# Fitting a nanobody to a helical face of a TetR/AcrR regulator

The surface this nanobody covers is formed by two helical stretches and the loop between them, and it mixes charged side chains with hydrophobic ones. It belongs to a TetR/AcrR family transcriptional regulator from Coprobacillaceae. Every structure here, and every gain, loss or tie, is a computational estimate rather than a measurement.

Target: MSNKDIILKNANDLICIYGFNEVTVKMICEKSNISRKAFYNFYHDKYEILEEILIRDFVNEVDDLFDKFGRIELNRSIILEALYQRIYDNGKFYRKMIKTDTEYIFEKYLLKYMIELIKKY

Starting nanobody: QVQLQESGGGLVQAGGSLRLSCVASGRTSGITLMVWFRQAPGKERKFVAAIGQITTQVAESVKGRFTISRDNAKNTVHLQMNSLKPEDTAVYYCHSYDGPNYEDYWGKGTQVTVSS

Backbone model:
Amino acid sequence: MSNKDIILKNANDLICIYGFNEVTVKMICEKSNISRKAFYNFYHDKYEILEEILIRDFVNEVDDLFDKFGRIELNRSIILEALYQRIYDNGKFYRKMIKTDTEYIFEKYLLKYMIELIKKY
Amino acid sequence: QVQLQESGGGLVQAGGSLRLSCVASGRTSGITLMVWFRQAPGKERKFVAAIGQITTQVAESVKGRFTISRDNAKNTVHLQMNSLKPEDTAVYYCHSYDGPNYEDYWGKGTQVTVSS
């Protein structure tokens, strides 16, 4: 597992506990046992991390299914079910984001990537 | 880690039936999708059927003849193959998809041979 993946996992876990607004780069660095300089080698800010979590759970999930099974071979219902399962597996994160998204940042990014998937597939 | 074991293959005459089973063991809680593929000699692996928690799909070439089902209590997926044809002859592989890790879990395969 790369250092980038470790940072992403730790940020996801912190967001589950405190909510996105309360999580700081300092908190992520402390949990990941890295310096701020090392963090900025991988991520510009915590908003990029939120986008990467959405890309991992939505975009990469759908892309991987199509790469493995072909666009024609799997219907949309089975793809949607696979996507819902990935979201369910990270359910604490998504429930926390919904409850604490007072500035509508999560909603905006979610819509962005759902539109991207609809256009691509 | 997940281990997959296929069974139920064999030799059958055209028009006959076989029921394949795929038993999943180990860490199975992350498995979203169970898929059957088949591979004839010298050919690439081809999709046969898939089952999620509630949805199923079969390949167009086997629609009406093959049915996929799941027994969650036994972590087992079944492929009921009816009206078998010689072109169904292949090694049948069970595959599980563990999305976020993008790890592939494949069984060893079970041979199905349909004679005319």

Residues are numbered sequentially along each chain, without an antibody numbering scheme, and all swaps are in the binder. At the start, its CDR1 loop touches target Ile78, Ala82, Gln85 and Arg86, while CDR2 runs from target Glu73 to Glu81. CDR3 lies mainly over target Glu61, Asp64, Leu65 and Lys68. Binder Val35, Phe37 and His95 gather around target Phe69.

## CDR2 along the connecting loop

The first variant combines Q53R, T55L and Q57P, and it ranks lower than the starting design. Originally, binder Gln53 and Thr55 hydrogen-bond to target Glu81, and binder Gln57 to the backbone of target Glu73 and Asn75. The variant cannot be placed reliably, but leucine and proline lack polar side chains, so lost hydrogen bonds are a plausible cause.

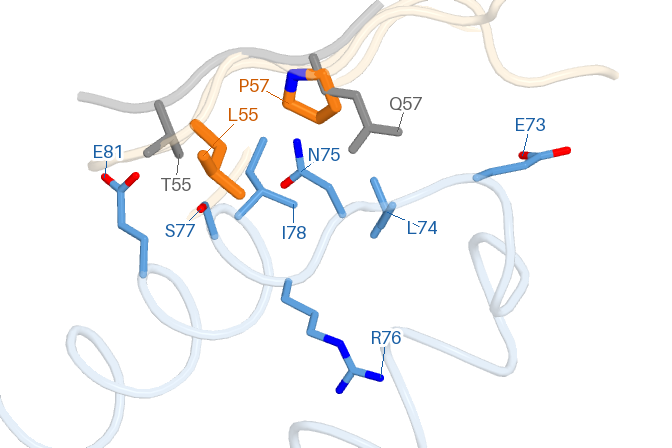
Q57P and T55L overlaid on the earlier pose near target Glu73, Asn75 and Glu81, with old side chains gray, new ones orange and target residues blue. Here and below, any dashes link polar atoms that lie close in one sampled model; a bond that most other predictions lack is treated as absent in the text.

## CDR3 near target Arg86 and Asp89

P100R alone is predicted to bind better and becomes the best design so far. The binder's proline rests against target Arg86, whereas the longer, positively charged arginine forms a salt bridge with target Asp89. That pairing probably outweighs losses elsewhere, including the hydrogen bond from binder Tyr97 to target Glu61.

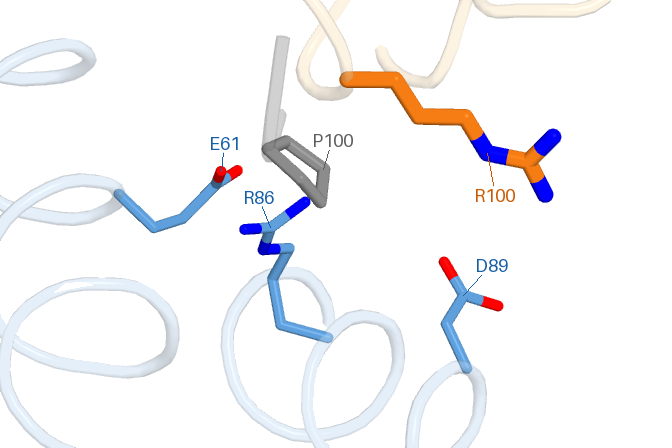
P100R with target Glu61, Arg86 and Asp89.

With R100D and Y102S, predicted affinity falls sharply. No dependable pose emerges, but aspartate would face target Asp89 with a like charge. Serine is also too small to copy the packing of binder Tyr102 against target Asn60, Glu61 and Asp64. Either swap could be responsible.

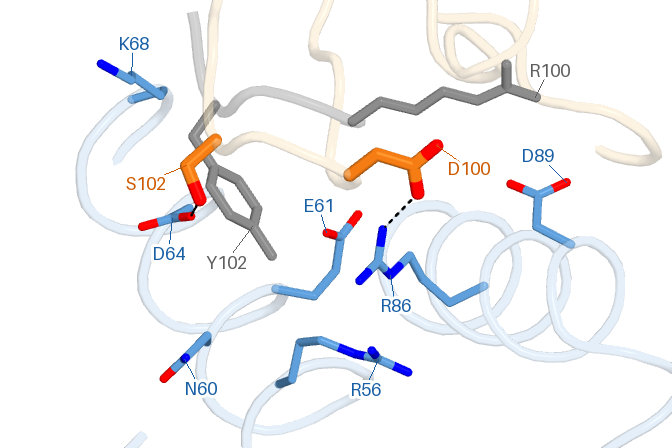
R100D and Y102S with target Asn60, Glu61, Asp64 and Asp89.

A variant carrying H95F, G99A and R100I underperforms in silico, so the P100R design stays. Isoleucine cannot keep the salt bridge to target Asp89. The binding geometry is uncertain, however, and replacing binder His95 beside target Phe69, or the flexible binder Gly99, may also matter.

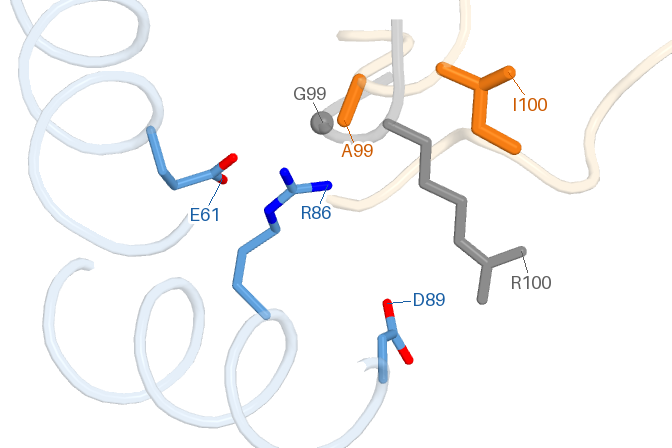
R100I and G99A overlaid on the earlier pose near target Glu61, Arg86 and Asp89.

## Across both helices

Together, I31R, G52Q and Y102K rank higher, and all three are carried forward. Binder Ile31 has no stable partner, but Arg31 hydrogen-bonds to target Gln85, lies against Tyr88 and pairs with Asp89. Binder Gln52 reaches where glycine hardly can, bonding to the backbone of target Ile78 and packing against Glu81. Binder Lys102 trades tyrosine's broad contact for salt bridges to target Glu61 and Asp64. Matching these acids with positive charge probably helps, though no swap is tested alone.

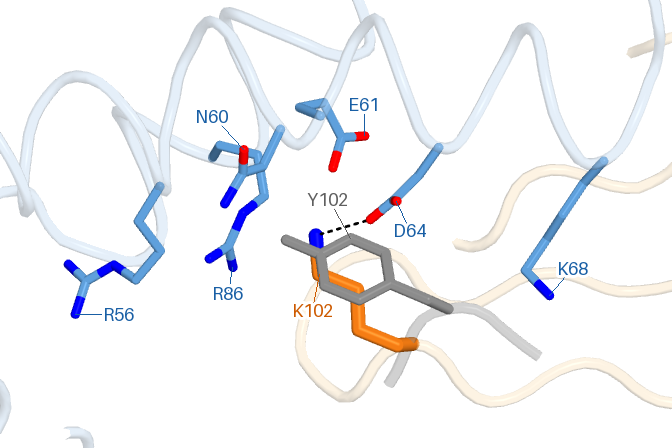
Y102K with target Asn60, Glu61, Asp64 and Lys68.

L33F, Y97H and K102T leave predicted affinity about level and are not kept. Binder Phe33 extends leucine's contact with target Phe69 to Leu65 and Ile78. Binder His97 exchanges some packing for hydrogen bonds to target Glu61, Asp64 and Lys68, while binder Thr102 loses lysine's salt bridges. The gains and losses may cancel.

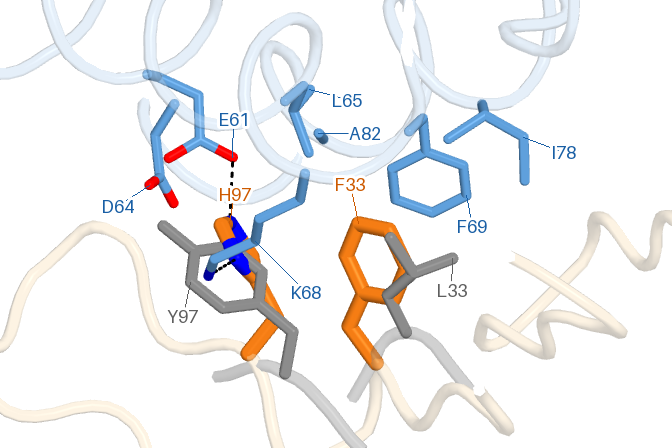
Y97H and L33F with target Glu61, Asp64, Leu65, Lys68, Phe69 and Ile78.

The pair G99R and R100Y outperforms the best design so far in silico and replaces it. Binder Gly99 only grazes the surface, whereas Arg99 spans the helices: it lies against target Leu65 and Ala82, forms a salt bridge with Glu61 and hydrogen-bonds to Gln85. Binder Tyr100 gives up arginine's contact with target Asp89, by now only packing, and just brushes Arg86. Position 99 is therefore the likelier source of the gain.

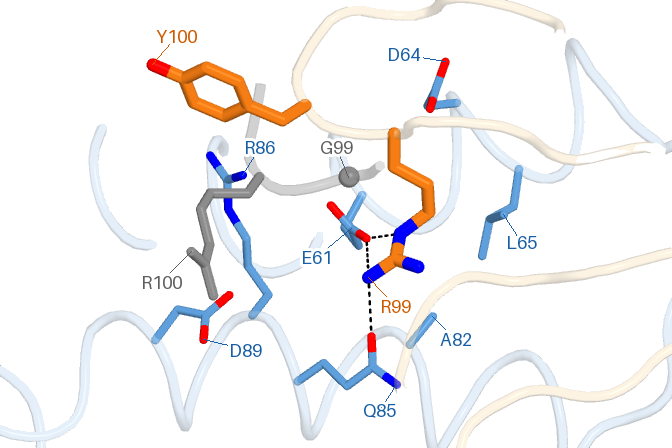
G99R and R100Y with target Glu61, Leu65, Ala82, Gln85 and Arg86.

## Around target Asn75 and Glu81

Combining T55S, Q57N and R99G gives a variant that ranks far worse. Binder Ser55 keeps threonine's hydrogen bonding to target Glu81, and binder Asn57, like glutamine, bonds to the target loop. Glycine, however, gives up nearly everything binder Arg99 does between the helices, which seems the main cost.

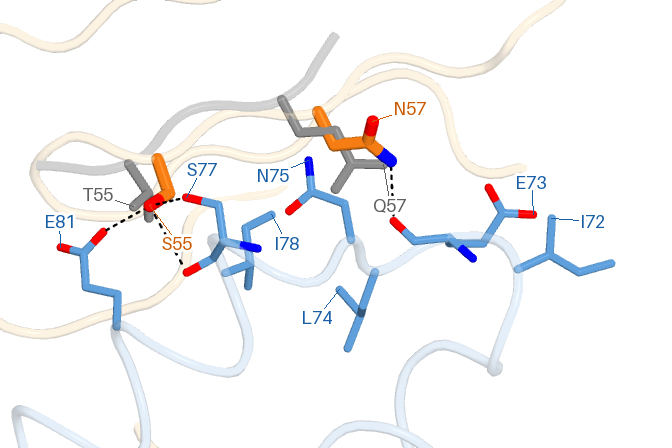
T55S and Q57N with target Glu73, Asn75, Ser77 and Glu81.

Predicted affinity falls with Q52A and Q53R. Alanine cannot make binder Gln52's hydrogen bond to the backbone of target Ile78, and it scarcely reaches Glu81. Binder residue 53 bonds to target Glu81 through its backbone both before and after, so the contacts point more toward position 52.

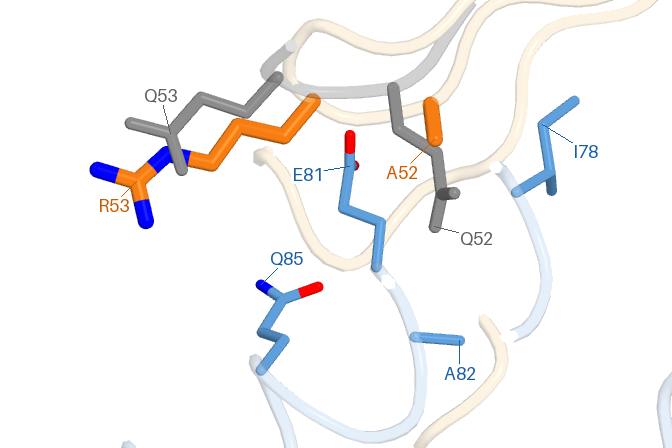
Q52A and Q53R with target Ile78, Glu81, Ala82 and Gln85.

The variant with L33A and I54V is predicted to bind much worse, and its placement is unresolved. Beforehand, binder Leu33 touches target Phe69, and binder Ile54 bonds to target Glu81 through its backbone. Shortening both side chains may remove hydrophobic packing or loosen the binder's loops.

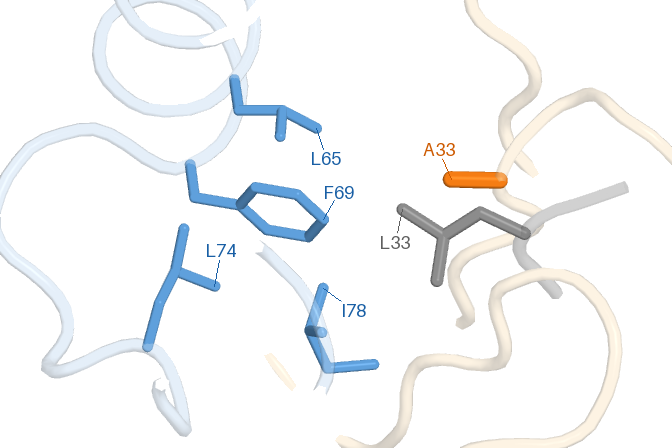
L33A with target Leu65, Phe69, Leu74 and Ile78.

Q52G and R99G, which restore two starting glycines, rank far lower. The hydrogen bonds these positions make to target Ile78 and Gln85 vanish, as does the salt bridge to Glu61. New packing elsewhere, such as binder Leu33 against target Ile78, apparently cannot compensate. The best design so far keeps Gln52 and Arg99.

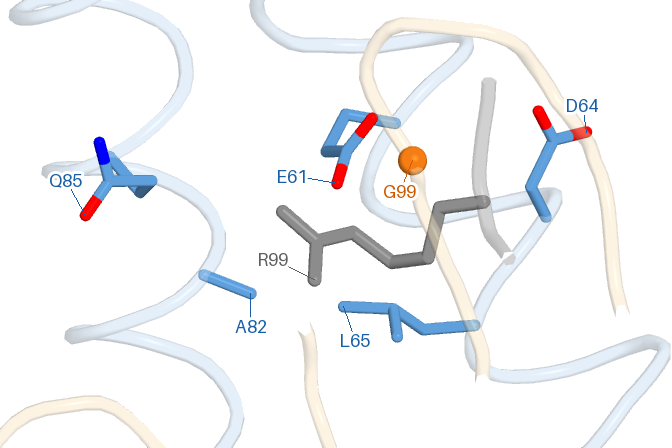
R99G with target Glu61, Leu65, Ala82 and Gln85.

With L33I, Q53L and Q57N, predicted affinity rises, and this becomes the best design so far. Binder Ile33 still touches target Phe69, and binder Leu53 retains the backbone bond to target Glu81. The shorter amide of binder Asn57 gives up packing against target Leu74 but hydrogen-bonds to Asn75 and to the backbone of Ile72 and Glu73. The backbone of binder Thr56 now engages target Asn75 too. A closer fit to the loop may explain the gain; when Q57N appears earlier, the loss of binder Arg99 could mask any benefit.

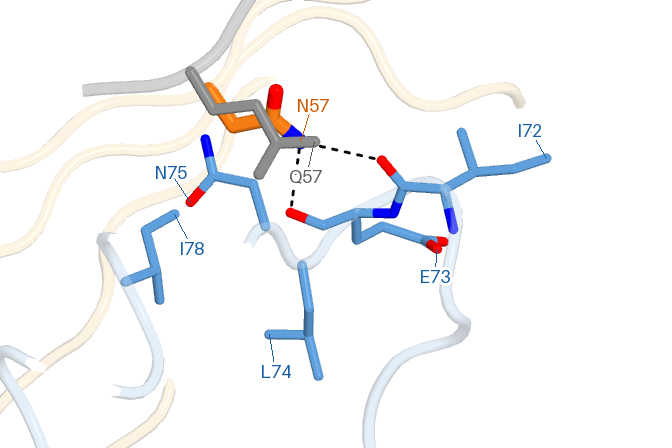
Q57N with target Ile72, Glu73, Leu74 and Asn75.

## Between target Glu61 and Gln85

R99S on its own ranks far worse. Serine still hydrogen-bonds to target Glu61, but it has neither the charge for a salt bridge nor the length to reach Leu65, Ala82 and Gln85. This isolated swap is the clearest evidence for binder Arg99, which is favored despite lying near the like charge of target Arg86.

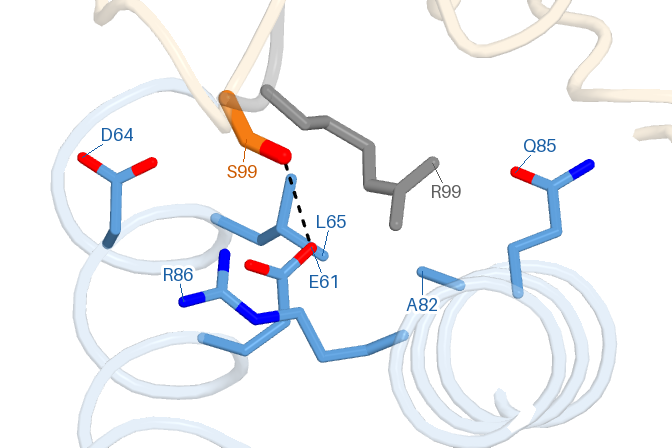
R99S with target Glu61, Leu65, Ala82, Gln85 and Arg86.

A50S with R99P underperforms by a wide margin in silico and yields no trustworthy pose. Binder Ala50 makes only marginal contact with target Glu73 and Ile78, so losing the arginine is the more likely cause. Proline may also distort CDR3.

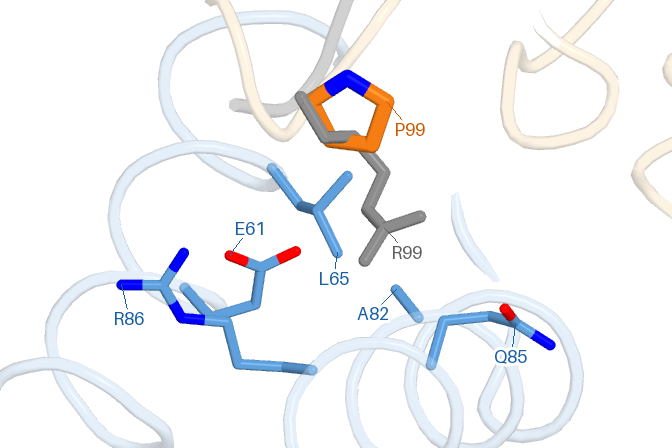
R99P with target Glu61, Leu65, Ala82 and Gln85.

The swaps Q52H and Y100G together rank lower. Binder His52 hydrogen-bonds to target Glu81 and Gln85 in place of the Ile78 backbone, and binder Leu53 loses its backbone bond to target Glu81. Glycine also removes binder Tyr100, which in the best design so far lies against target Arg86 and hydrogen-bonds to Asp89. Either change could account for the drop.

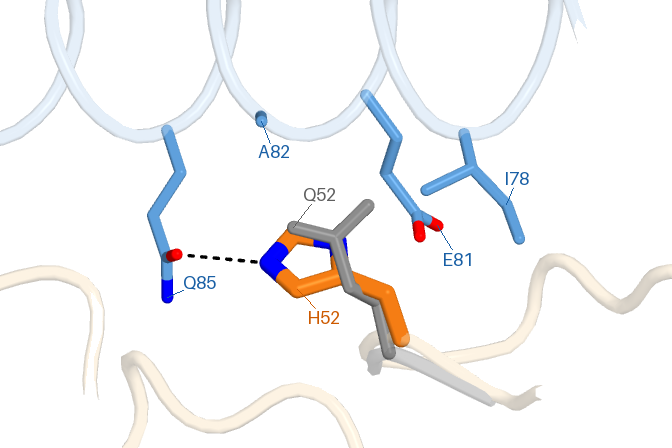
Q52H with target Ile78, Glu81, Ala82 and Gln85.

A variant with R31N, N57T and R99F is predicted to bind far worse. Binder Asn31 reduces the salt bridge with target Asp89 to a hydrogen bond, and binder Thr57 holds target Asn75 but releases the loop's backbone. Binder Phe99 still packs against target Glu61, Ala82 and Gln85, without arginine's polar bonds. Bulk alone seems insufficient there, although the other swaps may share the cost.

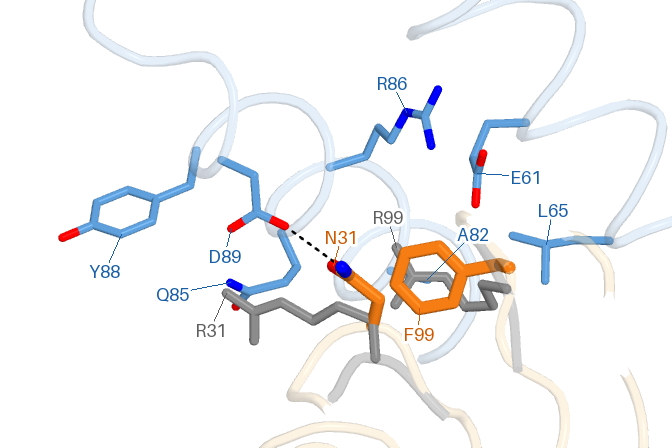
R99F and R31N with target Glu61, Ala82, Gln85 and Asp89.

## The whole interface

The best design overall carries I31R, L33I, G52Q, Q53L, Q57N, G99R, P100Y and Y102K. It ranks far better than the start, and its interface is predicted with confidence.

Final nanobody: QVQLQESGGGLVQAGGSLRLSCVASGRTSGRTIMVWFRQAPGKERKFVAAIQLITTNVAESVKGRFTISRDNAKNTVHLQMNSLKPEDTAVYYCHSYDRYNKEDYWGKGTQVTVSS

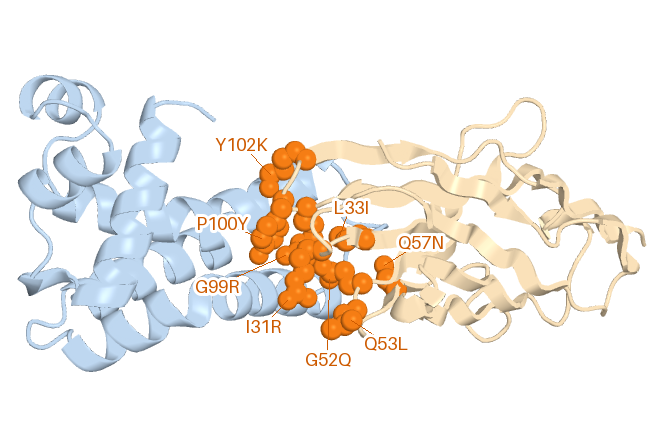
The final complex, with the target pale blue, the binder pale orange and side chains that differ from the start as orange spheres.

The predictions favor long, positively charged side chains facing the target's acids. Binder Arg99 has the strongest support, pairing with target Glu61 while packing between the helices. Binder Arg31 and Lys102 meet target Asp89 and Asp64, respectively, though their evidence comes from combined swaps, and one variant ties without Lys102.

In CDR2, the favored side chains are hydrogen-bonding ones: Gln52 for the backbone of target Ile78, Thr55 for target Glu81 and Asn57 for the connecting loop. The backbone of binder residues 53 to 55 also holds target Glu81. Around target Phe69, the models prefer a sizeable hydrophobic residue at binder position 33, alongside Val35, His95 and Tyr97. At binder position 100, both arginine and tyrosine can reach target Asp89.

Above all, the predictions argue against replacing binder Arg99. More tentatively, they disfavor shrinking binder positions 33 or 52 to very small residues, placing an acid at 100, and stripping the polar groups from 55 and 57.